Q: How does a binder hold a surface where acids and bases sit side by side, with a few polar and aromatic groups between them? A charge that suits one neighbour may repel the next. The target is a DeoR-like transcriptional repressor C-terminal sensor domain-containing protein from Eubacteriales, and the chain shown may be only one domain of it. The binder is a nanobody, numbered sequentially along its chain.

Target sequence: MSRFHYDKAFFGASAVDASFGASATREIEAAVKRCVYANVEESYLLADHTKFGKKNLIKYNDVSEYQLIFTDEELETEQKNKVIRQGGRFCE

Starting nanobody: QVQLQESGGGLVQPGGSLRLSCAASGTTVSENNMGWYRQAPGKERELVASIDPRGRTRYAESVEGRFTISRDNVKNTLYLQMNSLKPEDTAMYYCRDLGDTSWGQGTQVTVSS

A: On the target, the acids are E41, E42, D62 and E65, and the bases are R34, K59, R85 and R89. Y37 and Y66 add aromatic rings, and the loop around Q86, G87 and G88 offers backbone. The nanobody meets this surface with its three CDRs and a stretch of framework, where E44 forms a salt bridge with target R85. No laboratory measurement enters this discussion: the structures and the binding effects are all computational predictions.

Q: Take CDR3 first. The edits are L to I at position 98 and G to S at position 99. What do the old residues do?

A: L98 rests against target D62 and E65, and its backbone hydrogen-bonds to K59. G99 only grazes K59. With both edits, the variant is predicted to bind more tightly than the template, so I98 and S99 are carried forward. I98 keeps the contact with D62 and E65 but loses the backbone hydrogen bond, and S99 has no steady partner. The contacts don't explain the gain, and the two edits can't be credited separately.

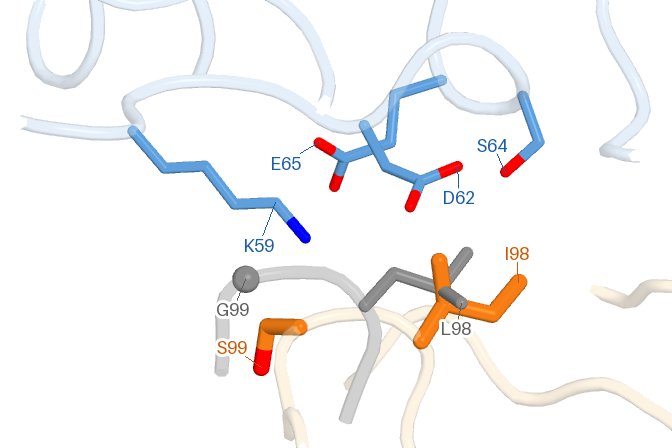
L to I at position 98 and G to S at position 99, with the old side chains in gray, the new ones in orange and target residues K59, D62, S64 and E65 in blue. Only one of the repeated predictions is pictured each time, with dashes for its possible hydrogen bonds; some don't hold up in repeat predictions, and the text doesn't count them.

Q: Next, CDR2. The edit is R to N at position 54. What does the arginine touch?

A: R54 lies against target E41, an acid. The variant scores far below the template, which keeps R54. N54 has no reliably modelled position, so its contacts can't be read. A likely reason is that asparagine is shorter than arginine and has no positive charge to offer E41.

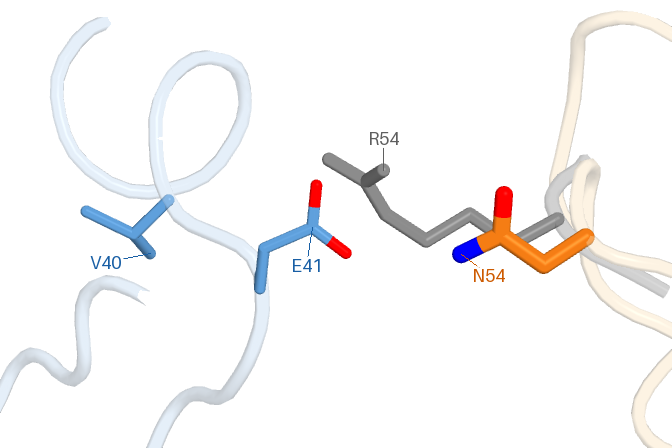
R to N at position 54, shown with target residues V40 and E41.

Q: Two neighbours further along CDR2 change together: R to S at position 58 and Y to L at position 59. What is at stake?

A: R58 does a lot. Its side chain hydrogen-bonds to the backbone of target S64 and Y66, and it also lies against R89, although both carry positive charge. Y59 makes only slight contact with R89. The modelled interface deteriorates badly, and neither edit is kept. The model doesn't settle where S58 and L59 go. Serine is probably too short to replace arginine's reach, but this pair alone can't separate the two edits.

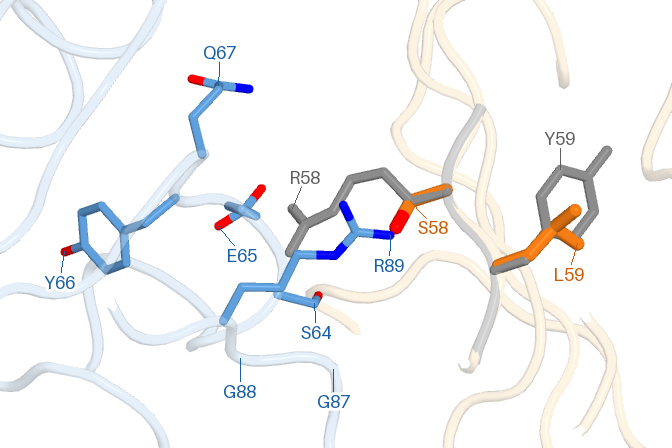
R to S at position 58 and Y to L at position 59, laid onto the earlier design's pose, with target residues S64, E65, Y66, Q67, G87, G88 and R89.

Q: In CDR1, the edit is N to S at position 33. What does the asparagine hold?

A: N33 hydrogen-bonds to target Y37 and E65. Computed binding goes down by a wide margin, so N33 stays in the template. S33 can't be placed with confidence. Serine is polar too, but it is smaller, and it may not be able to serve both partners.

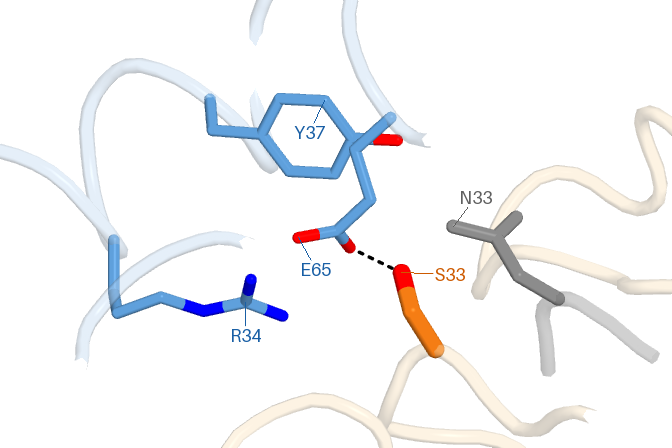
N to S at position 33, shown with target residues R34, Y37 and E65.

Q: Back in CDR2, the edit is R to G at position 56. What is the arginine's role?

A: The side chain of R56 hydrogen-bonds to the backbone of target E41. Without it, the variant is expected to be a weaker binder, a plain loss rather than a severe one, and the template keeps R56. The pose around G56 is uncertain, but glycine has no side chain with which to make that bond.

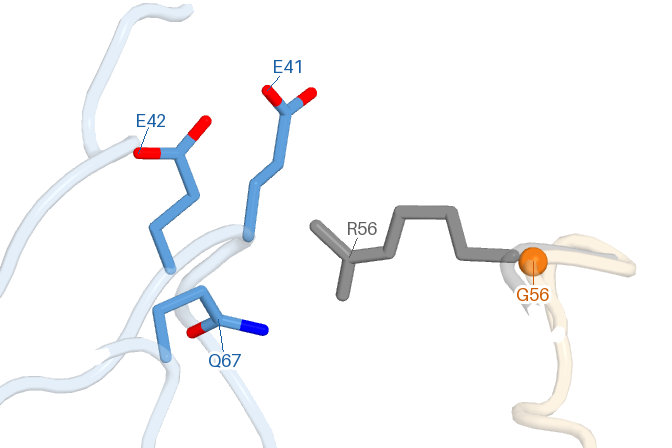
R to G at position 56, shown with target residues E41, E42 and Q67.

Q: What if two arginines become histidines, R to H at position 56 and R to H at position 58?

A: In the template, R56 holds the backbone of target E41, while R58 holds the backbone of S64 and Y66 and lies along R89. The double variant is predicted to bind much more weakly and is set aside. Neither histidine has a trustworthy pose. Histidine can hydrogen-bond, but it is shorter than arginine and usually uncharged at neutral pH, which may be why it is a poor substitute here. How the loss divides between the two positions is unknown.

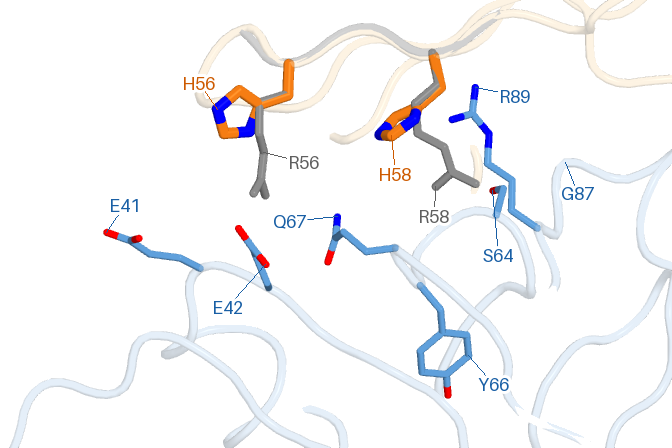
R to H at positions 56 and 58, laid onto the earlier design's pose, with target residues E41, E42, S64, Y66, Q67, G87 and R89.

Q: Another CDR2 pair: R to T at position 54 and Y to R at position 59. What do these residues contribute beforehand?

A: R54 sits against target E41, and Y59 just reaches R89. This variant falls far below the template, and both original residues remain. The new side chains aren't confidently placed. Threonine takes the positive charge away from E41, while R59 brings one towards R89. Either change could hurt, and the pair doesn't say which does.

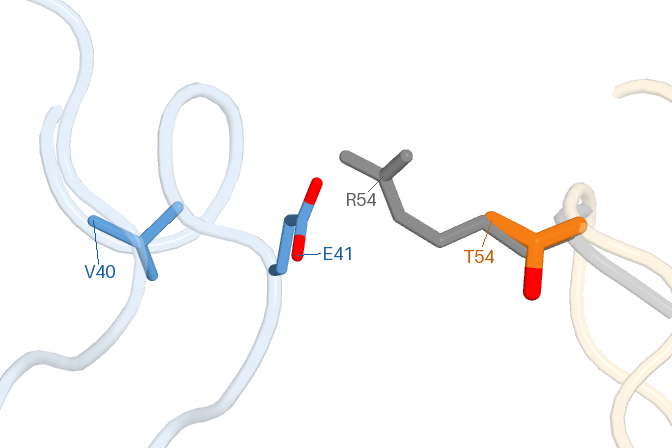
R to T at position 54, laid onto the earlier design's pose, with target residues V40 and E41.

Q: In CDR1, the edit is E to L at position 31. Does the glutamate touch the target?

A: It has no steady contact there. Even so, the modelled interface improves, and L31 joins I98 and S99 in the template. L31 has no steady contact either, so the contacts leave the gain unexplained.

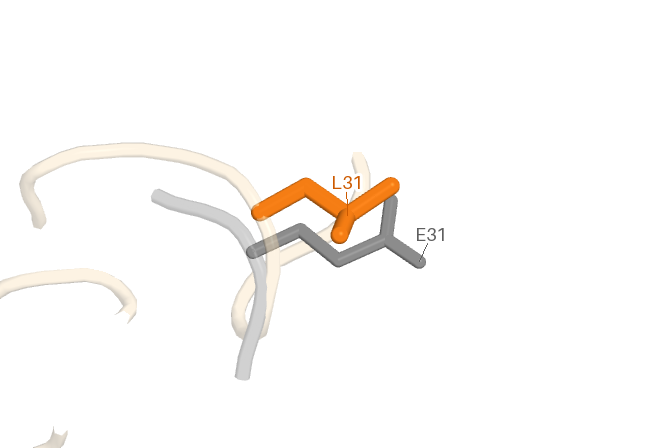
E to L at position 31, where no target residue is close enough to be drawn.

Q: Now R to S at position 58 comes alone, with Y59 left in place. What does R58 hold in this template?

A: The same as before: hydrogen bonds to the backbone of target S64 and Y66, and contact with R89 despite the matching charges. The single edit is enough for a large predicted loss, so R58 stays. S58 isn't resolved with confidence. Because Y59 is untouched, the loss here belongs to position 58. Serine's short side chain is the likely cause.

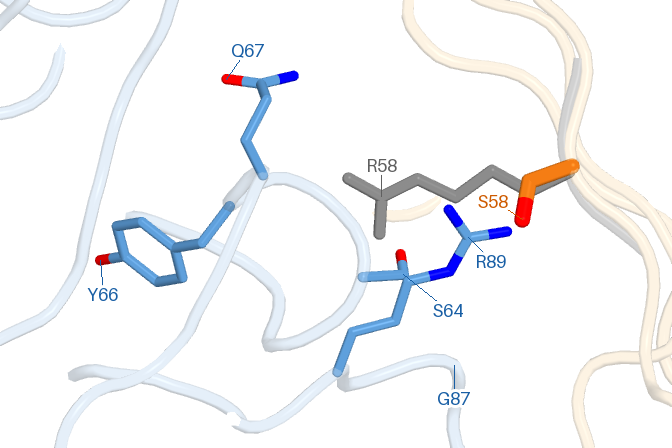
R to S at position 58, laid onto the earlier design's pose, with target residues S64, Y66, Q67, G87 and R89.

Q: In CDR3, S to T at position 99 adds one methyl group. What is S99 near?

A: It lightly touches target R34 and K59. The variant scores below the template, and S99 is retained. This is a puzzle, because T99 keeps both light contacts and adds one to E65, while R54 gains a hydrogen bond to the backbone of E41. On contacts alone the edit looks harmless, so the reason for the loss stays open.

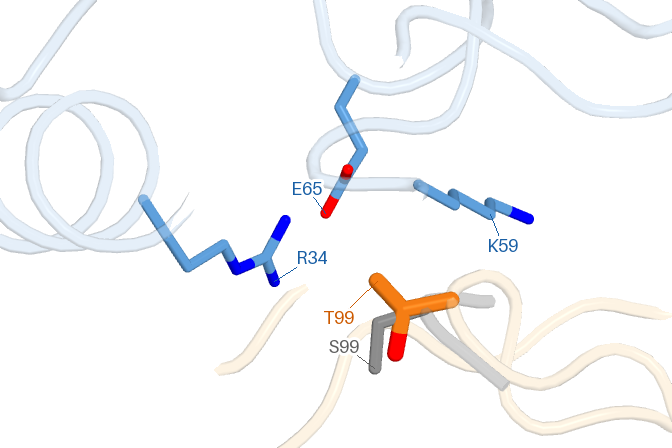
S to T at position 99, shown with target residues R34, K59 and E65.

Q: What about N to T at position 33 together with R to M at position 54?

A: N33 hydrogen-bonds to target Y37 and E65, and R54 lies against E41. Computed binding drops steeply, and neither edit is adopted. The model is unsure of both new side chains. Methionine is a long residue but carries no charge, so the loss is consistent with E41 favouring a positive partner. The change at position 33 may matter just as much.

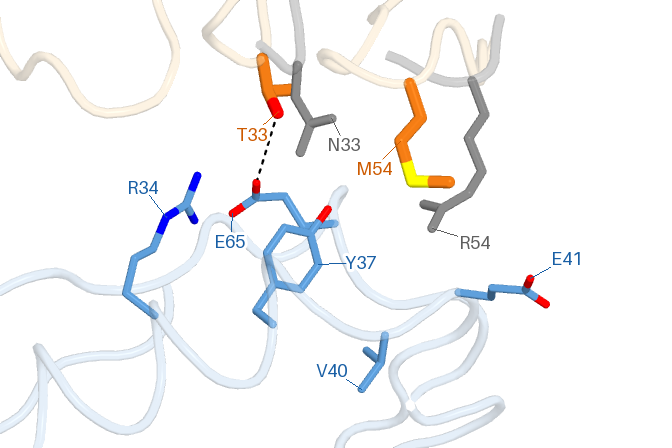
N to T at position 33 and R to M at position 54, shown with target residues R34, Y37, V40, E41 and E65.

Q: The edit is now Y to E at position 59. Does the tyrosine have a partner?

A: Not a steady one in this template. The variant is nonetheless expected to be a weaker binder, and Y59 stays. E59 finds no steady contact either, so nothing at the interface accounts for the drop.

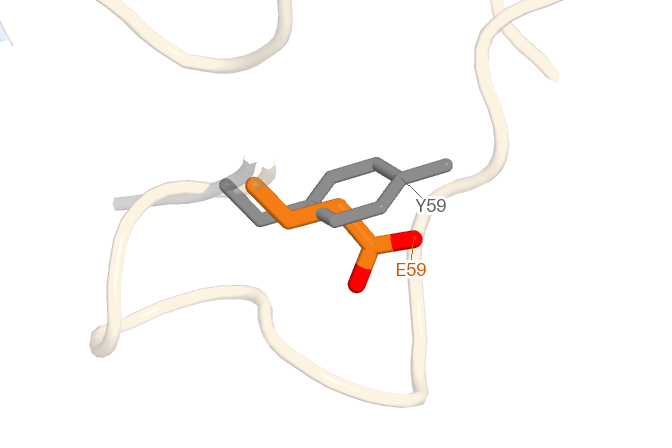
Y to E at position 59, where no target residue is close enough to be drawn.

Q: Two loops change at once: N to T at position 32 in CDR1, and I back to L at position 98 in CDR3. What are the old contacts?

A: N32 has none that last. I98 rests against target D62 and E65, and its backbone hydrogen-bonds to K59. Together the edits are predicted to weaken binding, so N32 and I98 stay. L98 repeats every contact of I98, T32 lightly meets R34, and R96 even gains a salt bridge with D62. The contact list therefore doesn't explain the loss, and the edits can't be told apart.

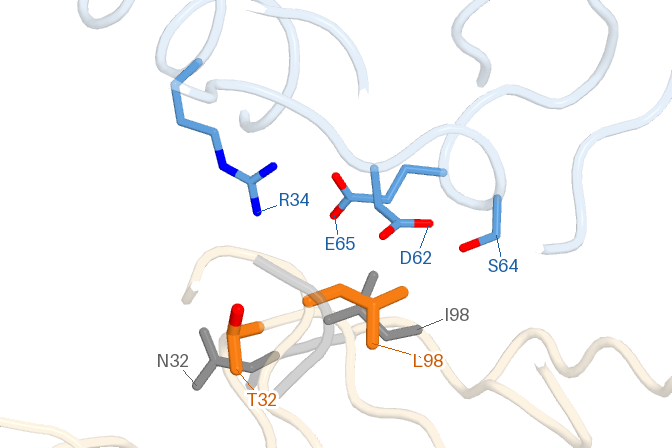
N to T at position 32 and I to L at position 98, shown with target residues R34, D62, S64 and E65.

Q: R to N at position 54 returns, now paired with R to Y at position 96 in CDR3. What does R96 face?

A: It lies near target K59, another positive charge, while R54 sits against E41. The variant is a much weaker binder by prediction, and both arginines are kept. N54 and Y96 have no dependable positions. R to N at position 54 was already costly by itself, so this result says little about tyrosine at position 96.

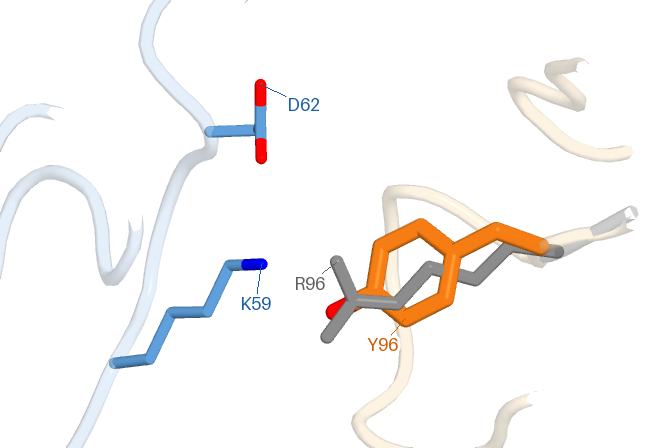
R to Y at position 96, laid onto the earlier design's pose, with target residues K59 and D62.

Q: R96 changes again, R to L, alongside I to L at position 98. What might this pair disturb?

A: R96 is close to target K59, and I98 touches D62 and E65 while its backbone hydrogen-bonds to K59. The modelled interface deteriorates sharply, and the template is unchanged. Neither leucine is placed reliably. Removing the charge at position 96 eases any repulsion from K59, yet the pair still loses. It also removes a possible partner for D62, which may matter more, though the edit at position 98 clouds the reading.

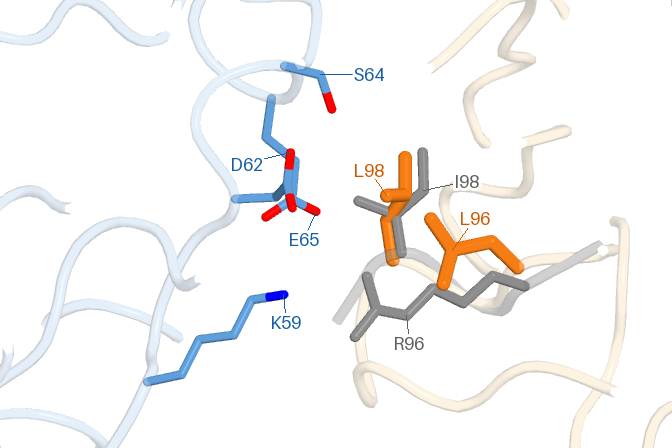
R to L at position 96 and I to L at position 98, laid onto the earlier design's pose, with target residues K59, D62, S64 and E65.

Q: Near the end of CDR3, the edit is T to D at position 101. What does the threonine do?

A: T101 rests against target K59 without pairing with its charge. With aspartate, computed binding goes up by a large margin, and D101 enters the template. D101 forms a salt bridge with K59, and R96 gains one with D62, while I98 loses its backbone hydrogen bond to K59. The likely reason is charge: an acid suits K59 better than a neutral side chain does.

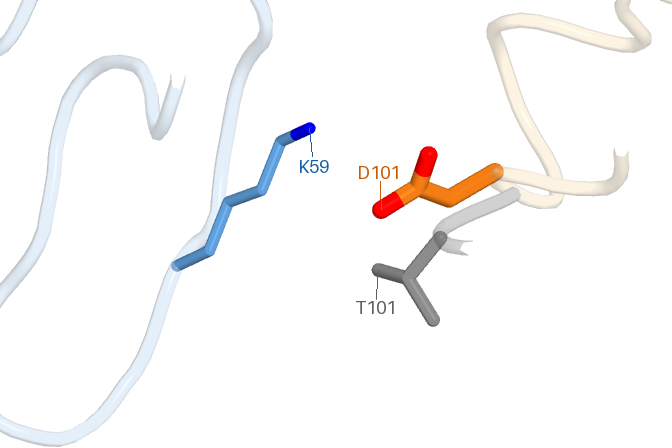
T to D at position 101, with the old binder laid onto the new pose, and target residue K59.

Q: With D101 in place, the edit is I to A at position 98. What does I98 still contribute?

A: It rests against target D62 and E65. The variant is predicted to bind far more weakly, and I98 stays. A98 regains a backbone hydrogen bond to K59, and R54 gains one to the backbone of A38. Against that, the contact with D62 and E65 goes, as do the N33 bond to Y37 and the D101 salt bridge with K59. Alanine is probably too small to fill the space isoleucine occupies.

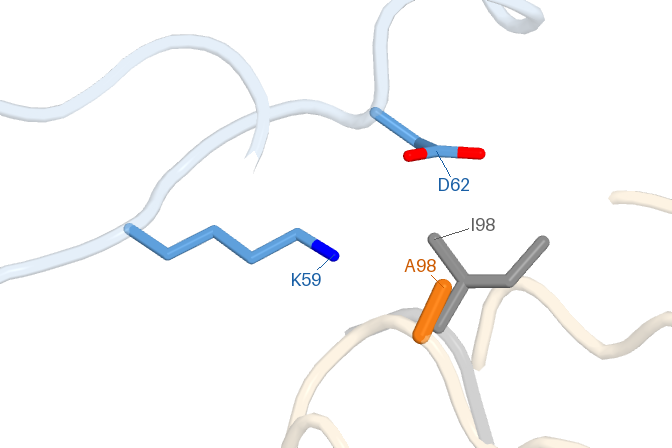
I to A at position 98, with the old binder laid onto the new pose, and target residues K59 and D62.

Q: Which design stands at the end?

A: The template with D101 is the overall best. It differs from the start by L31, I98, S99 and D101, and is predicted to bind far more tightly than the starting nanobody.

Final nanobody: QVQLQESGGGLVQPGGSLRLSCAASGTTVSLNNMGWYRQAPGKERELVASIDPRGRTRYAESVEGRFTISRDNVKNTLYLQMNSLKPEDTAMYYCRDISDDSWGQGTQVTVSS

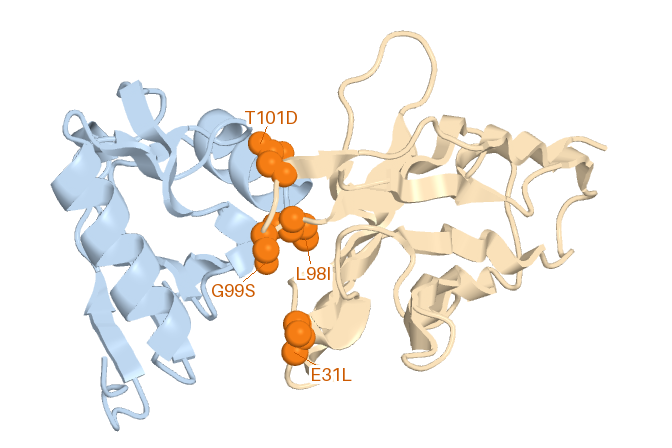
The whole final complex, with the target in pale blue, the nanobody in pale orange and the side chains that differ from the start as orange spheres.

Q: What, then, does this target want from a binder?

A: The predictions favor long, positively charged side chains in CDR2. R54 lies against target E41, R56 holds the backbone of E41, and R58 holds the backbone of S64, Y66 and G87. Single edits to N, G and S, respectively, all lose. T or M at position 54 and H at positions 56 and 58 also lose, but only in pairs. R58 is worth keeping even though it sits beside R89.

In CDR1, they favor asparagine at position 33, facing Y37 and E65. Serine alone costs a great deal, and threonine has been seen only beside another edit.

In CDR3, they favor an acid at position 101 to pair with K59, and a bulky aliphatic residue at position 98 against D62 and E65. Alanine there is a poor choice, while the preference for isoleucine over leucine rests on paired edits. R96 pairs with D62 in the final model and is best kept, though neither of its replacements was tested alone.

Some preferences have no visible cause: L31 over glutamate, Y59 over glutamate, and S99 over threonine. The framework contacts to R85, Q86 and G87 were never varied, so their worth is unknown. The things to avoid are short or uncharged replacements for the CDR2 arginines, and trusting a contact count alone, since some edits that keep or add contacts still score lower.